# A nanobody against acetolactate synthase

The target was acetolactate synthase from a Nitrososphaerales archaeon, possibly a single domain of the enzyme.

Target sequence: MAVTQISVFVENKPGRFAEISTRLERAKVKTLAFCIADAGDFGIIRLVVNRPELATKALKGFAESSIHVIATSITKKFSVSKIAVLLRSKKINIDYAYTSTKPIGGNPTLILRVDDIARTEKALKEKGAKVLVQEDLS

Starting nanobody, numbered sequentially along the chain: QVKLEESGGGLVQAGGSLRLSCAASGSTSSIYSMGWFRQAPGKEREFVADIKFEGGITYYADSVKGRFTIYRDNYKNTVYLQMNSLKPEDTAVYYCNAVDNRRERLYWGQGTQVTVSS

Backbone model:
């Protein structure tokens, strides 16, 4: 199954990330990657976690949504720049990217928001890049 | 852009009922969920209820479970909040929201006043 990102929409005020992080920790949900984005009127906390269904339950009461993202290993052969050049050559737009907090399976992991998950996954796999699935994050 | 318009607020006696409506218009094809929050004077805005468009799964704040029901018209982008057994503590401005997951946007309505008198 493709990797799930949970997007949490928060007021631009202090303490919201602390509250979200605390709820996830209490629910025994591991945060494997995150980023925080400013959307002007609100903030977006993007989370890749090991147990998305438990995370959604723990975050009851926040405005949230889920999308699929690409998670691909950063290696000597597949640096960030080489991944970016490959996707450009396939005319795949990257809306945004961020990295794992710790290595997954021994490698840092690049998280990519793209329009077409299946096409991007195929492009990466054809070149021998490792593409993670949600089950790899448990 | 998504525009949200609430209606159905008003004054009601304790124990009574109201139904709120929220109509979404504009670019609505990727709405992920719609829901209700409320804000009483001097208090933070708090969650009331939410409905996910895929699967129709609903969530409720503990304070309203069993009294409030959220539902949508599948052929309209309209969500309703049926509020039964109203208490003075339910007095607040009720805000509709919508989450668009493709655009990663959160939209709010302007709010509708609900006042529950003893």
């Amino acid at each position: 199954m493709a990797v799930t990102q949970i997007s949490v929409f928060v007021e631009n005020k202090p303490g919201r990330f602390a509250e979200i992080s605390t709820r996830l920790e209490r629910a025994k949900v591991k945060t494997l990657a995150f980023c925080i984005a400013d959307a002007g009127d609100f903030g977006i906390i993007r989370l890749v976690v090991n147990r998305p269904e438990l995370a959604t339950k723990a975050l009851k009461g926040f405005a949230e949504s889920s999308i699929h993202v690409i998670a691909t290993s950063i290696t000597k052969k597949f640096s960030v720049s080489k991944i970016a050049v490959l996707l450009r050559s396939k005319k795949i737009n990257i809306d945004y990217a961020y990295t794992s907090t710790k290595p997954i399976g021994g490698n840092p992991t690049l998280i990519l928001r793209v329009d077409d998950i299946a096409r991007t996954e195929k492009a990466l796999k054809e070149k021998g890049a490792k593409v993670l699935v949600q089950e790899d994050l448990s | 852009q998504v525009k949200l318009e609430e209606s159905g607020g008003g004054l009601v006696q304790a124990g009574g009922s109201l139904r709120l409506s929220c109509a979404a218009s504009g670019s609505t094809s990727s709405i992920y969920s719609m829901g209700w929050f409320r804000q009483a004077p001097g208090k933070e805005r708090e969650f009331v209820a939410d409905i996910k468009f895929e699967g129709g799964i609903t969530y409720y704040a503990d304070s309203v479970k069993g009294r409030f029901t959220i539902y949508r018209d599948n052929y309209k982008n309209t969500v309703y909040l049926q509020m039964n057994s109203l208490k003075p503590e339910d007095t607040a401005v009720y805000y509709c929201n919508a989450v668009d997951n493709r655009r990663e946007r959160l939209y709010w309505g302007q709010g509708t006043q609900v006042t529950v008198s003893s």

Nothing was measured at the bench: all structures and effects on binding are computational predictions.

## 1. L106T

L106T, in the binder's CDR3, was expected to leave affinity essentially unchanged. Leucine had rested against target F9, F42 and A63, whereas the smaller, more polar threonine reached only F9. A salt bridge from binder D62 to target K60 also disappeared. These losses were apparently tolerable, but with no gain the starting sequence remained the working design.

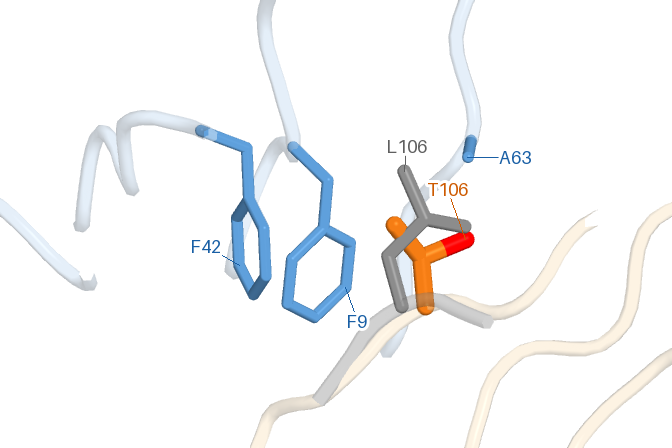
L106T beside target F9, F42 and A63, with the old side chain gray, the new one orange and target residues blue. Only one of the repeated predictions is pictured each time, with dashes for its possible hydrogen bonds; the text counts only contacts that most of the models share.

## 2. V99M + L106Y

This CDR3 pair was expected to reduce affinity sharply and was discarded. Both original side chains had touched target F9, but the variant could not be placed reliably on the target. Two larger residues may have crowded the same hydrophobic patch, though neither could be blamed individually.

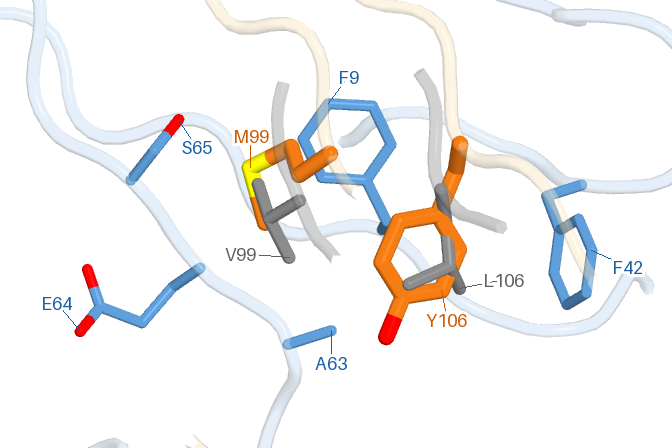
V99M + L106Y near target F9, F42, A63, E64 and S65.

## 3. V99A

A reduction in affinity was expected from V99A alone, so valine stayed. Alanine merely grazed target F9, E64 and S65, where valine had sat firmly against F9. Binder E104 also lost its contact with that ring and settled against target S7. Removing valine's methyl groups probably left the aromatic surface poorly covered.

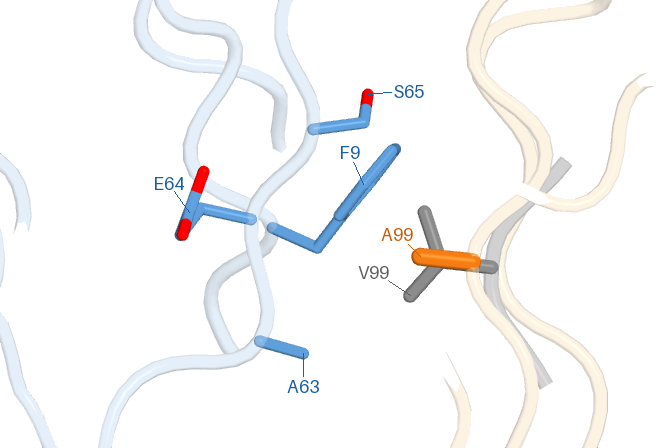
V99A with target F9, A63, E64 and S65.

## 4. R102K

Affinity was expected to hold steady with R102K in CDR3, and the substitution was not adopted. Lysine preserved both the positive charge and the backbone hydrogen bond to target R113. Because that bond used the binder's main chain, it evidently had no need of arginine in particular.

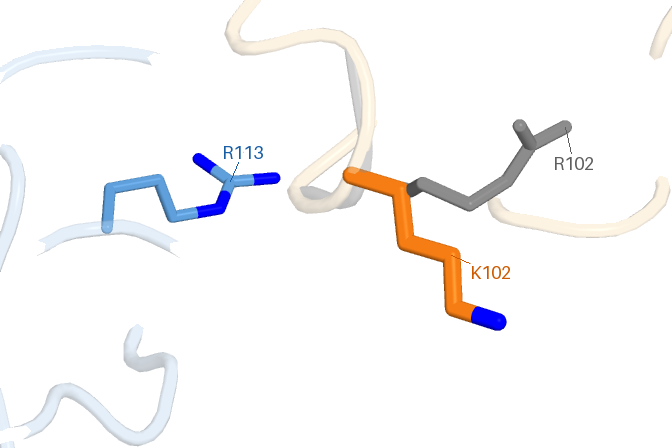
R102K next to target R113.

## 5. Y32W

Y32W, in CDR1, was expected to enhance affinity. Tyrosine had lain against target E64 and S65. Tryptophan covered S65 and S66 and formed a hydrogen bond to the backbone of E64. Its indole offers a broad face and an NH donor, a combination that plausibly suited this stretch of target strand. The variant became the working design.

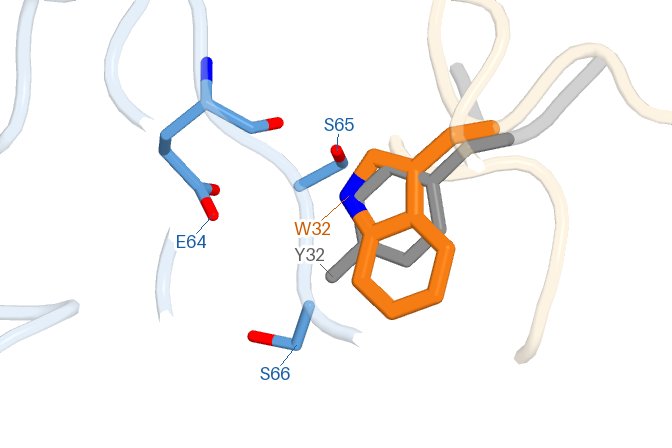
Y32W alongside target E64, S65 and S66.

## 6. Y59F

No appreciable change in affinity was expected for Y59F in CDR2. Either ring leaned on target K60, suggesting that the hydroxyl contributed little. Elsewhere, binder framework residue E44 lost its salt bridge to target R16 without evident cost. The working design kept tyrosine.

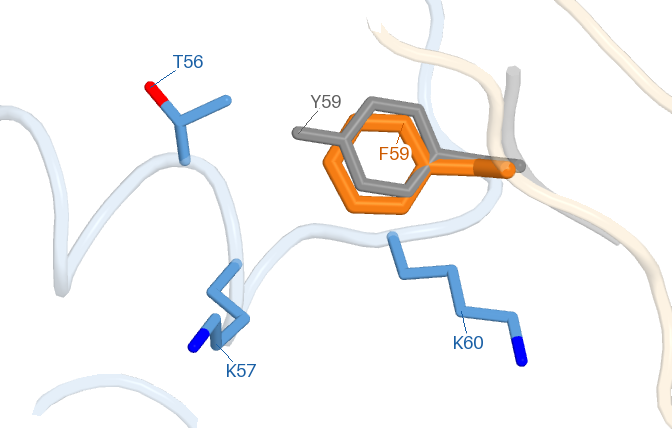
Y59F near target T56, K57 and K60.

## 7. K52S + N97D

Together, K52S in CDR2 and N97D in CDR3 were expected to be neutral for affinity, and neither was retained. Serine gave up lysine's salt bridge to target E64 and found no stable partner. Aspartate, like asparagine, only brushed target A63. The salt bridge therefore seemed dispensable, although compensation by N97D could not be excluded.

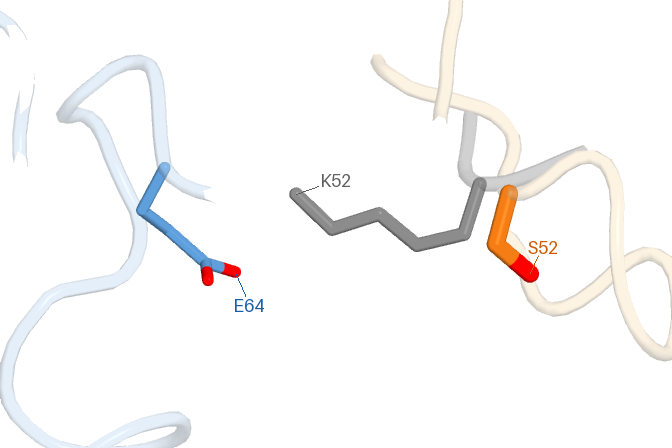
K52S beside target E64.

## 8. Y59W + V99I

Y59W + V99I was expected to bind about as tightly as the working design, which stayed in place. Tryptophan added target K57 to the existing K60 contact. Isoleucine kept valine's contacts with target F9 and A63 and extended to E64. Both larger side chains were accommodated, but touching more surface brought no net benefit.

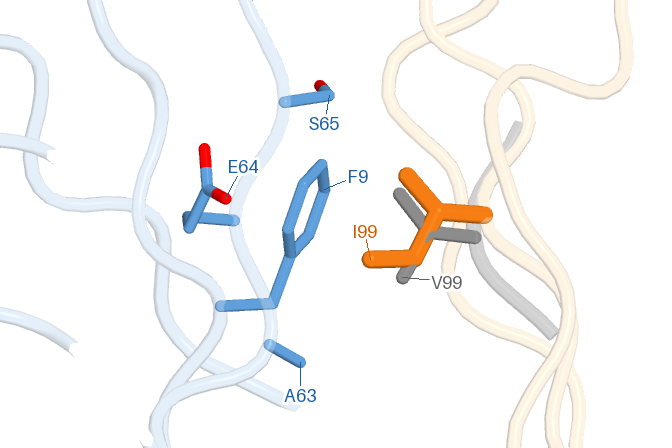
V99I among target F9, A63, E64 and S65.

## 9. S33N + R102S

Combining S33N in CDR1 with R102S was expected to reduce affinity, and the pair was dropped. Serine 33 had scarcely reached target E64. Asparagine formed a hydrogen bond to its backbone, while binder W32 lost its own, hinting at competition. Binder V99 and N101 also slipped away from target A63 and I67, respectively.

Position 102 kept its backbone bond to target R113, and binder R105 gained a salt bridge to target D41. The new polar contacts apparently failed to offset the losses, which could not be assigned to either substitution alone.

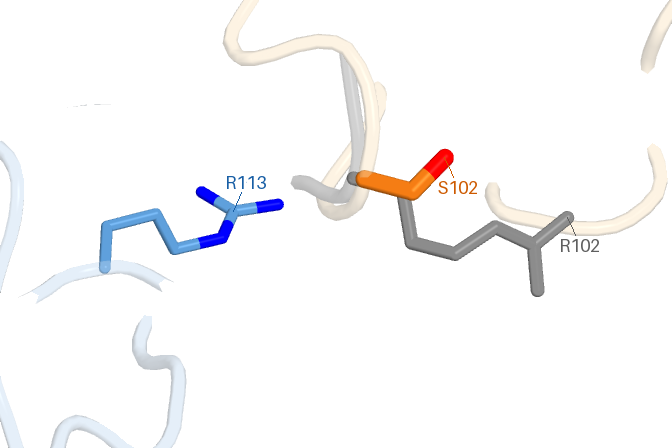
R102S next to target R113.

## 10. I57S + R102L

Enhanced affinity was expected for I57S + R102L, which became the working design. The contacts did not explain the gain: CDR2 position 57 had no lasting target partner before or after, and leucine 102 preserved the backbone bond to target R113. Removing a positive charge near that arginine, or an exposed hydrophobic group at 57, may have helped. Charge removal was no guarantee, however, as the R102S variant had shown.

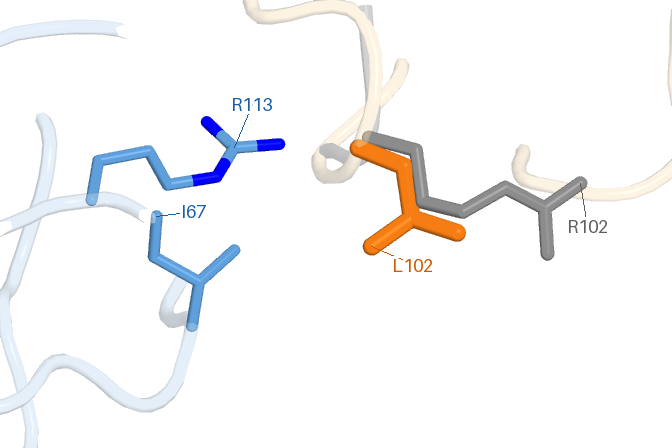
R102L near target I67 and R113.

## 11. N97Q + R105Y

The CDR3 substitutions N97Q + R105Y were expected to enhance affinity further, and both were carried forward. Glutamine remained at the fringe of target A63, as asparagine had been. Tyrosine took over arginine's contact with target F42. An aromatic ring may have matched that phenylalanine better than a flexible, charged chain, but the partners were unchanged and the two substitutions were not tested separately.

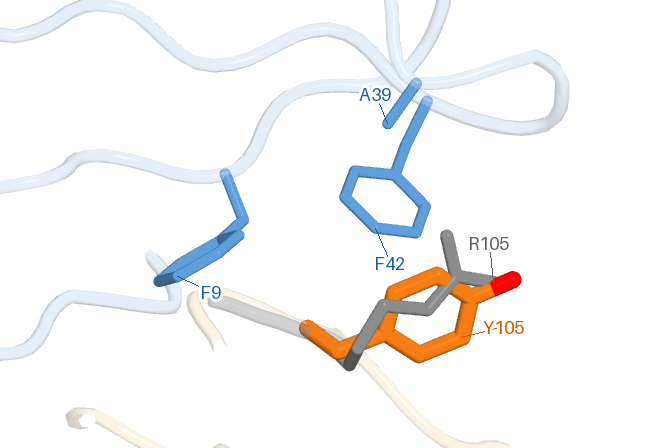
R105Y with target F9, A39 and F42.

## 12. L102V + Y105W

With L102V + Y105W, expected affinity stayed about level, so the working design was unchanged. Valine maintained the backbone bond to target R113, and tryptophan reached target A39 as well as F42. Both positions seemed to allow some variation in size within the same chemical class.

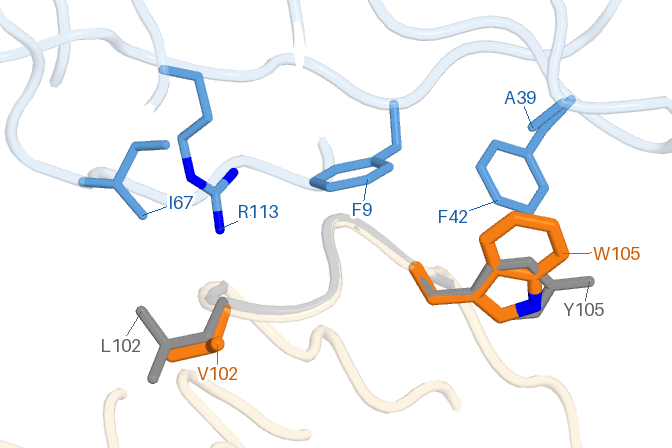
L102V + Y105W near target F9, A39, F42, I67 and R113.

## 13. Y59K + E104D

Y59K + E104D was expected to reduce affinity severely and was set aside. In CDR3, glutamate 104 had formed hydrogen bonds to target Q5, S7 and Y96, nestled against F9 and Y96, and paired with R46 and R113. Aspartate, shorter by a methylene group, kept only the salt bridges.

Lysine 59 traded tyrosine's contacts with target K60 and G61 for a salt bridge to target E64. Target K60 gained a hydrogen bond from the backbone of binder Y60 and a salt bridge from binder D62, but also came near the like charge of binder K65. Binder V99 lost touch with target A63. The diminished network at 104 was the likeliest cause of the decline, though Y59K may have contributed.

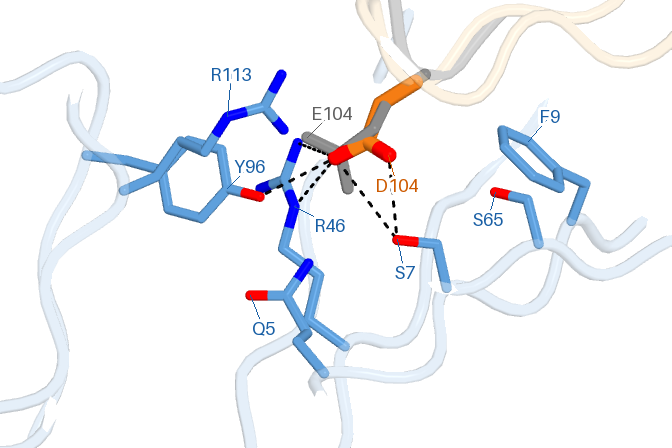
E104D among target Q5, S7, F9, R46, S65, Y96 and R113.

## 14. N101S + L102T

A large reduction in affinity was expected from N101S + L102T in CDR3, and neither was kept. Asparagine had formed a hydrogen bond to the backbone of target S66 and rested on I67, while leucine's backbone bonded to target R113. The variant yielded no trustworthy binding arrangement. Serine may have been too short to replace asparagine, but a role for threonine remained possible.

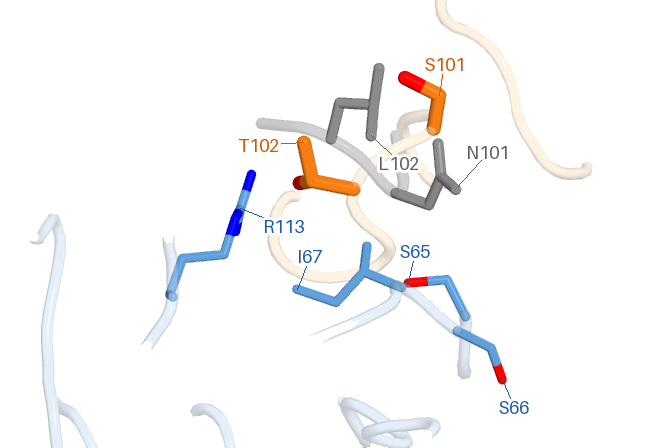
N101S + L102T laid onto the earlier design's pose, with target S65, S66, I67 and R113.

## 15. W32N

On its own, W32N was expected to reduce affinity greatly, so tryptophan remained. Asparagine only skimmed target E64 and S65, losing the hydrogen bond to the E64 backbone and the close fit against S65 and S66. Binder N101 shifted from target I67 to S65. Since asparagine can also donate hydrogen bonds, the indole's size and shape probably mattered.

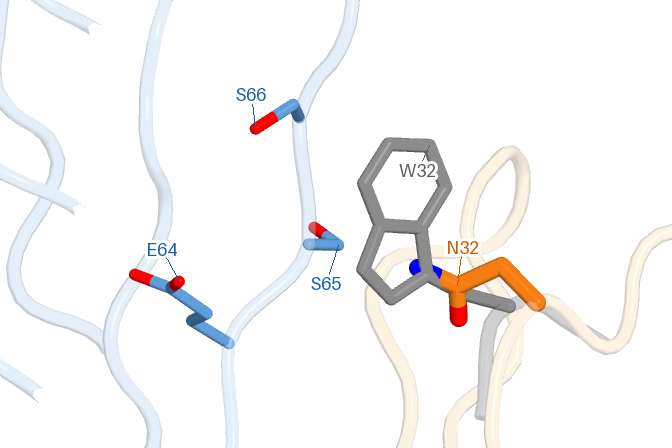
W32N alongside target E64, S65 and S66.

## What the target favored

The best design was variant 11, carrying Y32W + I57S + N97Q + R102L + R105Y. It had a confidently modelled interface and was expected to bind much more tightly than the starting nanobody.

Final sequence: QVKLEESGGGLVQAGGSLRLSCAASGSTSSIWSMGWFRQAPGKEREFVADIKFEGGSTYYADSVKGRFTIYRDNYKNTVYLQMNSLKPEDTAVYYCQAVDNLREYLYWGQGTQVTVSS

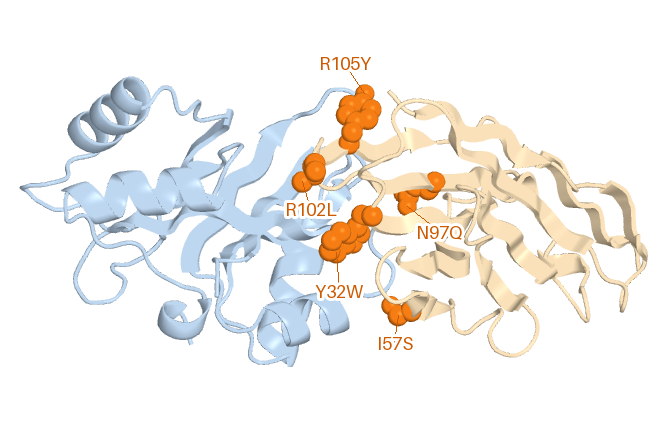
The final complex, with the target pale blue, the binder pale orange and side chains that differ from the start as orange spheres.

The predictions favored a large aromatic at binder position 32, with tryptophan the best tried, lying along target E64 to S66. They also supported keeping binder N101 against target S66 and I67, and binder E104 within reach of target Q5, S7, Y96, R46 and R113, although both were altered only in pairs.

Around target F9 and F42, the preferred binder residues were valine or isoleucine at 99 and tyrosine or tryptophan at 105, with leucine or threonine tolerated at 106. Position 102 bonded through its backbone, with leucine or valine in the best-performing variants. Position 59 accepted any of the aromatics tried beside target K60.

The predictions argued against shrinking binder residues 32 or 99, enlarging 99 and 106 together, and the pairs that shortened N101 or E104. New salt bridges did not rescue variants that had lost close packing and hydrogen bonds.